Researcher: A site made mostly of strands poses a chemical problem: a binder must cover greasy side chains while satisfying the backbone groups and charges among them. Our target is the preprotein translocase subunit SecA from Bacillaceae, possibly just one domain, and our binder is a 77-residue minibinder.

Target sequence: MIVVHYIEKNVELLNQLLKNVPNEGDVIHIKGRKGTVLNVNPVNDKHVNVIVELEVIKKVQILAKDDKKRRR

Starting design: SEEEGEDDEDVQVDGWTIEELAEAVRIAKGAAPEYLRALGRQNPELARRNPRQIRRNSRRNYRVYRRRLREVRAAAS

The two are predicted to dock like this:
Amino acid sequence: MIVVHYIEKNVELLNQLLKNVPNEGDVIHIKGRKGTVLNVNPVNDKHVNVIVELEVIKKVQILAKDDKKRRR
Amino acid sequence: SEEEGEDDEDVQVDGWTIEELAEAVRIAKGAAPEYLRALGRQNPELARRNPRQIRRNSRRNYRVYRRRLREVRAAAS
Repeated sequence: MIVVHYIEKNVELLNQLLKNVPNEGDVIHIKGRKGTVLNVNPVNDKHVNVIVELEVIKKVQILAKDDKKRRR
Repeated sequence: SEEEGEDDEDVQVDGWTIEELAEAVRIAKGAAPEYLRALGRQNPELARRNPRQIRRNSRRNYRVYRRRLREVRAAAS
């Protein structure tokens, strides 16, 4: 098993142990978002960085969280 | 604040054996400091930007794998 770190624009979205490392061009799902693997960059024998591009997620927040009080 | 509680759902462990879960627990326990050390040599900018997120994600993995291992062991007894 190897730890796969999913990275979008220099931000780690999550990591997880996988038996199989994704390949460039693969379709993946992260936190309910669909994405595409752009690059697979090994770090060492235990960790690999998988660079992804996720679908656009905006416009969904109209109702849920911004009224959590932009807080005073 | 980020939606941290829902992130456990991304950690897929369905159908893993006791042996696989035990290995996952061992790997996850020390994963963040090891990764940050290795990443700091290869991509220091990425390591600098994400240390809290990497640690949080690794603790979540450890928590999920350890909990699942307990459940599977209990069911197998």

Modeller: All structures and binding effects here are computed, not measured. Each mutant is built on and compared with the incumbent, the best design so far. Residues are the binder's unless we call them the target's.

Researcher: E34 grazes target K46 and H47, Y65 rests on target L17 and hydrogen-bonds to its backbone, and R68 has no steady contact. What happens to binding in E34D+Y65L+R68Y?

Modeller: It likely goes up, making this the incumbent. D34 hydrogen-bonds to target N44 and H47, L65 still covers target L17, and Y68 stays free. The shorter acid may fit better, but the replacements share the credit.

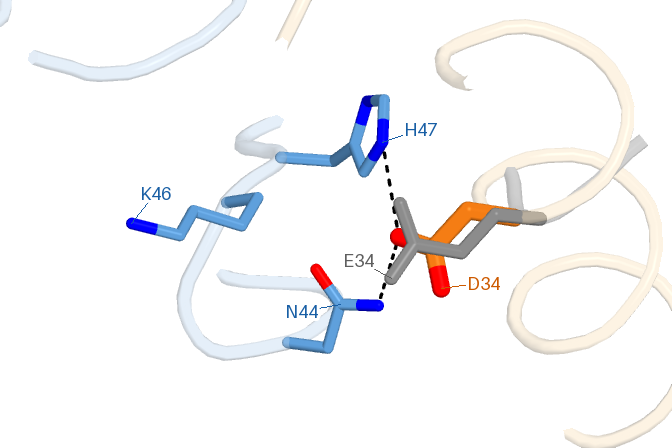
E34D near target N44, K46 and H47, with the old side chain gray, the new one orange and target residues blue. The close-ups each come from a single predicted structure, whose polar contacts are dashed; the text follows the consensus of the predictions, so the two can differ.

Researcher: E23 forms a salt bridge with target K46, Q42 hydrogen-bonds to the backbone of target V43, and L46 lies against target I7 and N10. Is E23N+Q42A+L46F stronger, weaker or unchanged?

Modeller: A weaker binder, by prediction. F46 adds contact with target V11 and E12, but the salt bridge and hydrogen bond go. Lost polar contacts or added bulk could be responsible.

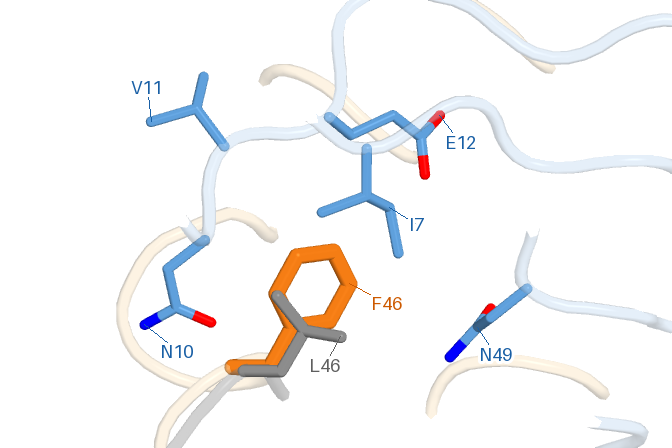
L46F near target I7, N10, V11 and E12.

Researcher: I27 touches target M1, L17 and K46, and A31's backbone hydrogen-bonds to target H47. Is I27E+A31I worse at binding than the incumbent?

Modeller: Yes, it is predicted to be worse. E27 keeps only target L17, while I31 trades the hydrogen bond for contact with target V3 and L17. A charge may be unwelcome on this greasy patch, though neither replacement is isolated.

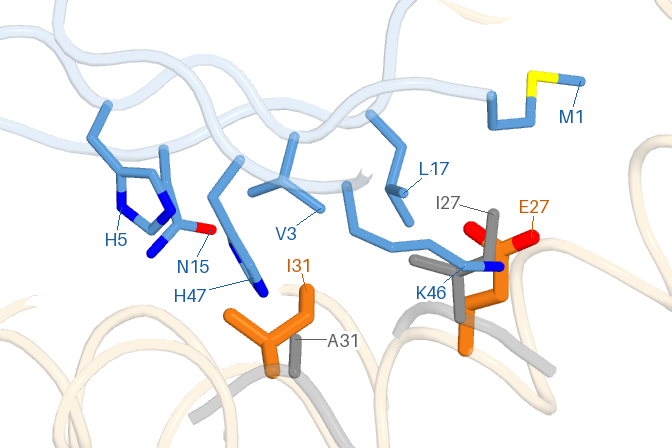
I27E+A31I near target M1, V3, L17 and H47.

Researcher: E4 has no steady contact with the target. How does E4D change affinity?

Modeller: It is expected to leave it about unchanged, so the incumbent stays. D4 also lacks a partner and keeps the same charge.

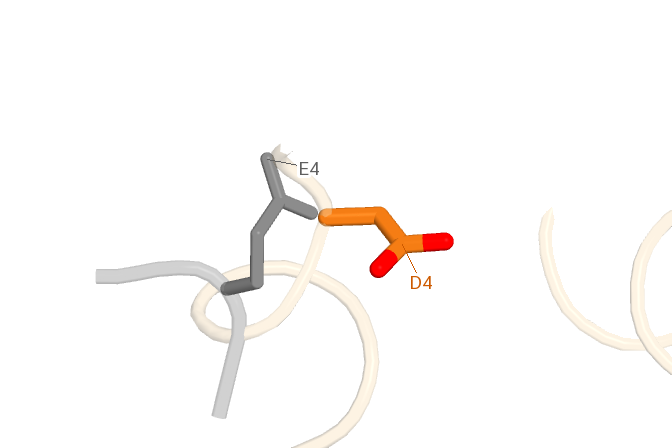
E4D, with no target residue close enough to draw.

Researcher: Q42 leans on target V43 as well as bonding to its backbone. Does Q42A alone weaken binding?

Modeller: No, predicted binding looks unaffected, and the incumbent stands. A42 loses both contacts, so they seem dispensable. That points toward E23N, L46F or the combination for the earlier loss.

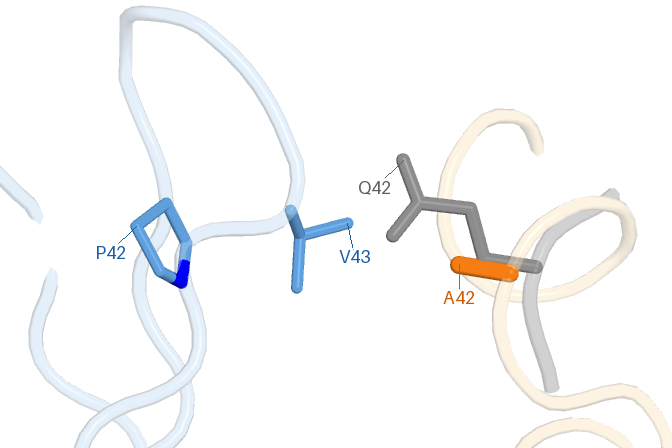
Q42A near target P42 and V43.

Researcher: D34 hydrogen-bonds to target N44 and H47, while I18 and Y68 have no lasting contacts. What happens to binding in I18V+D34E+Y68K?

Modeller: It likely goes down. E34 bonds only to target H47, and A31 loses its backbone bond to that residue. This fits a preference for the shorter aspartate, although the other replacements may contribute.

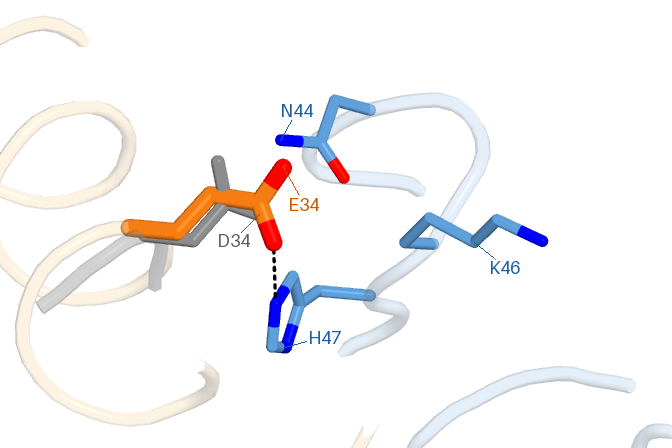
D34E near target N44, K46 and H47.

Researcher: A28 brushes target L17, and Q42 holds target V43. Where does A28L+Q42E belong: stronger, weaker or no change?

Modeller: Among the weaker binders, as modelled. L28 only skims target V3, E42 only skims target V43, and D10, A24 and N50 lose contacts. Since Q42's contacts seem dispensable, the added bulk or charge is the likelier cause.

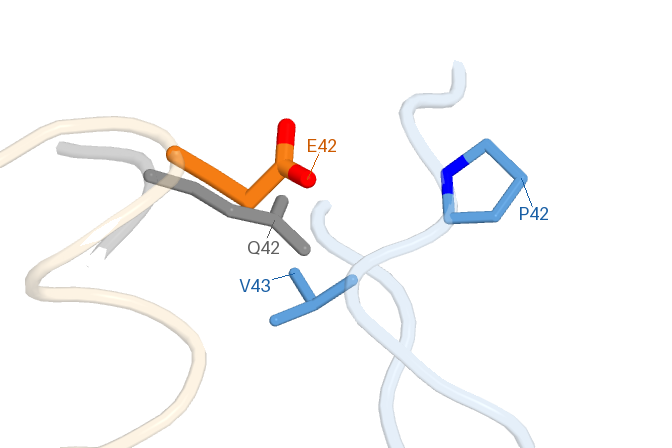
Q42E near target P42 and V43.

Researcher: Q12, in a loop, just reaches target L17. Is Q12P worse at binding than the incumbent?

Modeller: No, it is predicted to be better and is carried forward. P12 settles against target Q16, and R49 gains contact with target N10. Proline restricts the backbone, which may steady the loop in a useful shape.

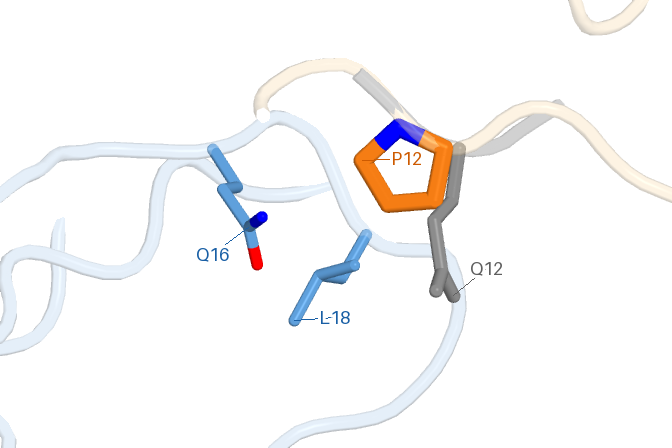
Q12P near target Q16 and L18.

Researcher: Its loop neighbour V13 has no steady target contact. How does V13A change affinity?

Modeller: It probably lowers it, the prediction says. A13 has no partner either, but D10 loses its hold on target L14, Q16 and K31. Valine may support the loop and so position D10.

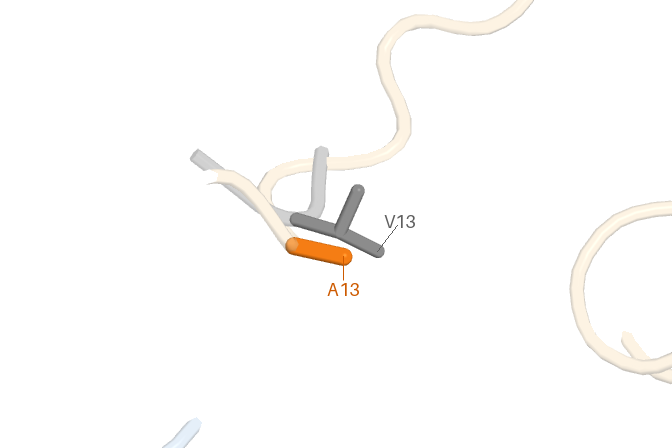
V13A, with no target residue close enough to draw.

Researcher: P12 rests on target Q16. N50 hydrogen-bonds to the target backbone at N10 and E12 and touches target V11. Does P12Y+N50L weaken binding?

Modeller: Yes, by a large predicted margin. Y12 merely grazes target L17, and L50 lies against target V11 and E12 without hydrogen bonds. Leucine's side chain cannot satisfy backbone groups, though losing proline may also matter.

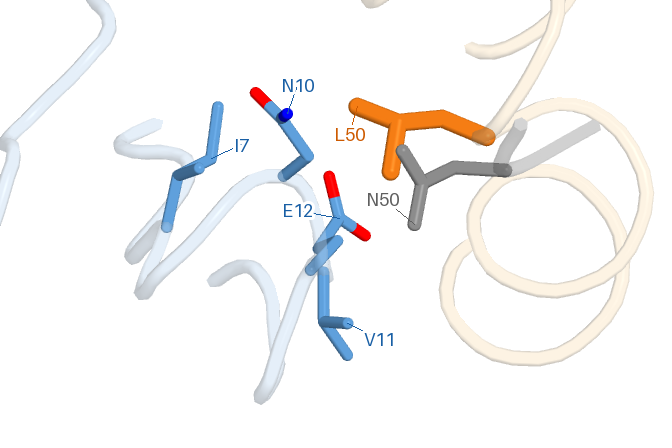
N50L near target N10, V11 and E12.

Researcher: L39, in the second helix, has only glancing contact with target V43 and N49. What happens to binding in L39S?

Modeller: It is expected to fall sharply. S39 still brushes target V43, while D10's salt bridge to target K31 and A38's contact with target N44 disappear. The direct contacts hardly explain this; leucine may brace the binder's fold.

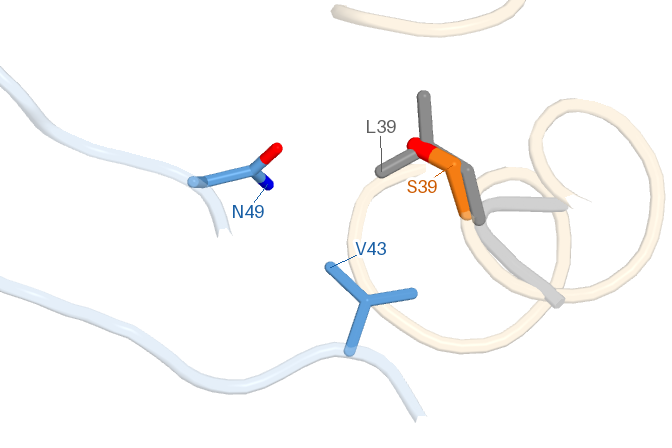
L39S near target V43 and N49.

Researcher: E20 forms a salt bridge with target K19, and L46 touches target I7 and N10. How would you sort E20D+L46F: stronger, weaker or unchanged?

Modeller: Weaker, by prediction. D20 keeps the bridge and adds target M1. F46 again spreads onto target V11 and E12, and N50 again loses its packing against target E12. That suggests crowding by the ring, without isolating it.

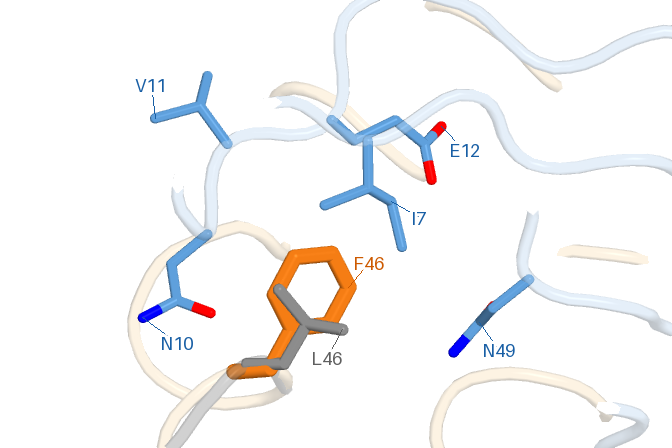
L46F near target I7, N10, V11 and E12.

Researcher: E20 pairs with target K19, A24 meets target M1 and L17, and N50 bonds to the target backbone. Is E20V+A24G+N50Q a worse binder than the incumbent?

Modeller: Yes, it is computed to be worse. V20 swaps the bridge for contact with target M1, G24 scarcely reaches its partners, and Q50 keeps the backbone bond to target E12 but loses that to target N10. Any of these could cost binding.

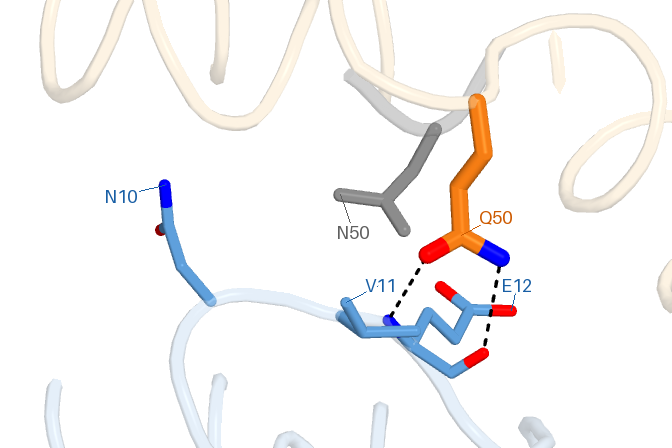
N50Q near target N10, V11 and E12.

Researcher: Neither N43, in a loop, nor P51, in the third helix, steadily touches the target. How does N43D+P51A change affinity?

Modeller: It is predicted to raise it, giving a new incumbent. Neither new residue contacts the target, D10 loses its bridge to target K31, and L46 leaves target I7, so contacts don't explain the gain. Alanine may suit the helix better, or aspartate may stabilize its start.

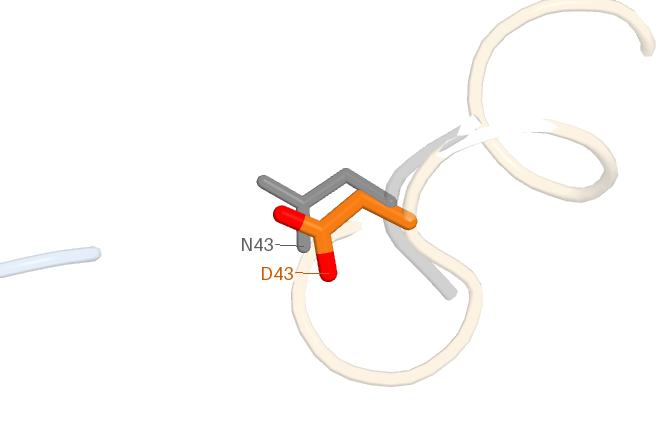
N43D, with no target residue close enough to draw.

Researcher: P12 meets target Q16, and Q53 skims target E12 and L13. Y35 nestles among target H5, V43, H47 and N49, hydrogen-bonding to the last. Does P12A+Y35H+Q53N weaken binding?

Modeller: Yes, greatly, in the prediction. N53 gains a bond to the backbone of target E12, but A12 loses contact, H35 keeps only target H5 and V43, and D34's hydrogen bonds vanish. The smaller ring may underfill the site, and the loop may loosen.

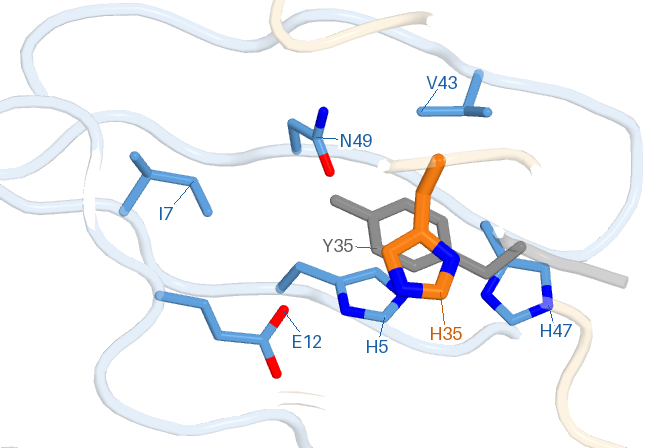
Y35H near target H5, V43, H47 and N49.

Researcher: R60 sits close to target K31, another positive charge. What happens to binding in R60Q?

Modeller: Modelled binding goes down. Q60 has no steady contact, and D10 loses target L14 and Q16. Removing repulsion ought to help, so perhaps arginine has another role in positioning the binder's acidic first helix.

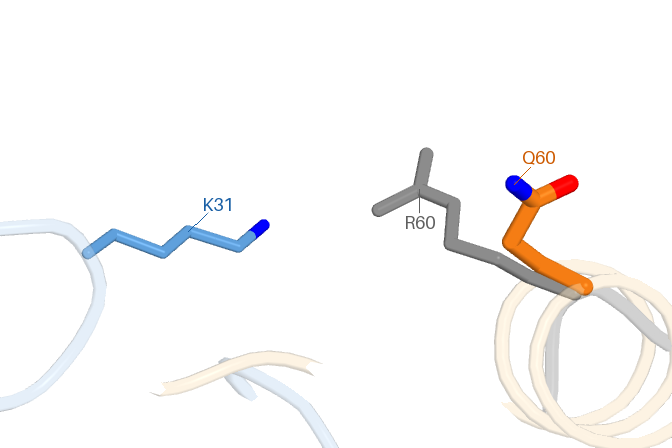
R60Q near target K31.

Researcher: I54, in the third helix, lies against target E12. Is I54Q a stronger binder, a weaker one or no different?

Modeller: Far weaker, by prediction. The binder cannot be placed reliably, so no new contacts can be read. A hydrophobic side chain may be needed here to support the interface or the fold.

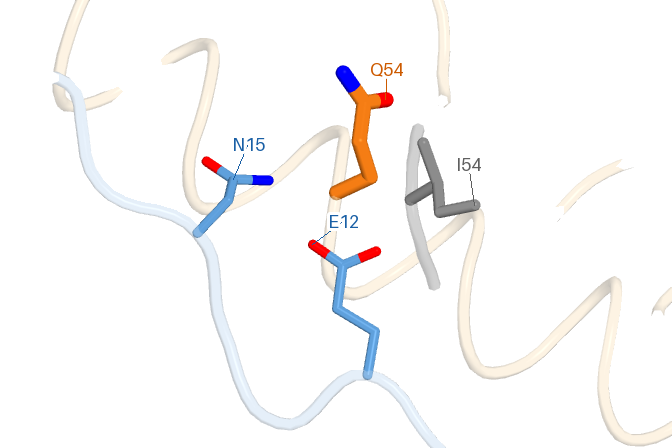
I54Q near target E12 and N15.

Researcher: I27 touches target L17, A31's backbone bonds to target H47, and Y35 sits among target H5, V43, H47 and N49. Is I27A+A31Y+Y35R worse at binding than the incumbent?

Modeller: Yes, it is predicted to be much worse. A27 loses contact, while Y31 meets target V3 and H47 and bonds to target N15. R35 keeps the bond to target N49 but leaves target V43. The new contacts apparently cannot replace the lost hydrophobic fit, though no single replacement can be blamed.

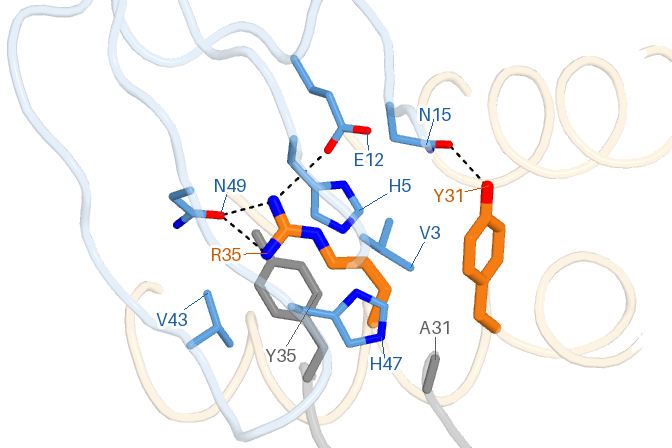
A31Y+Y35R near target V3, H5, N15, V43, H47 and N49.

Researcher: Which design comes out best overall?

Modeller: The one carrying Q12P+E34D+N43D+P51A+Y65L+R68Y. It is predicted to bind far better than the start, with a confidently modelled interface.

Final design: SEEEGEDDEDVPVDGWTIEELAEAVRIAKGAAPDYLRALGRQDPELARRNARQIRRNSRRNYRVLRRYLREVRAAAS

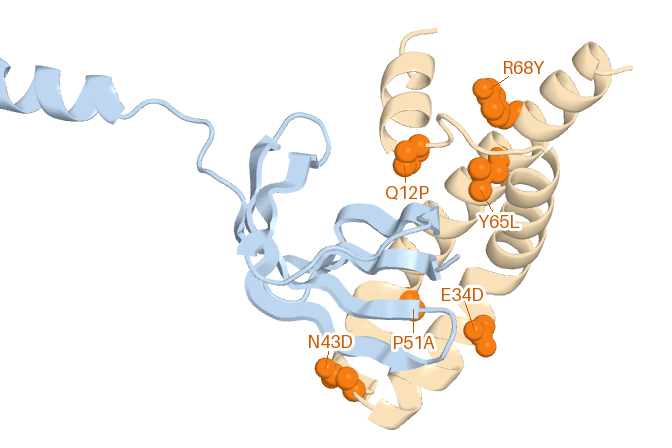
The final complex, with the target pale blue, the binder pale orange and side chains that differ from the start as orange spheres.

Researcher: What does this target want from a binder?

Modeller: The predictions favor tyrosine at 35, among target H5, V43, H47 and N49, beside a short acid at 34 that bonds to target N44 and H47. They favor hydrophobic cover for target M1 and L17, supplied by W16, A24, I27 and L65, with E20 pairing with target K19. Along the third helix, the asparagines at 50 and 61 satisfy the target's backbone. Those preferences rest on modelled contacts and combined replacements.

Single replacements argue more directly for proline at 12, hydrophobic side chains at 13, 39 and 54, and arginine at 60, while positions 4 and 42 tolerate aspartate and alanine respectively. D43 and A51 are favored as a pair. Above all, avoid making 39 or 54 polar, and be wary of a ring at 46, a charge at 27 or losing asparagine at 50. Little contact with the target does not make a residue safe to replace.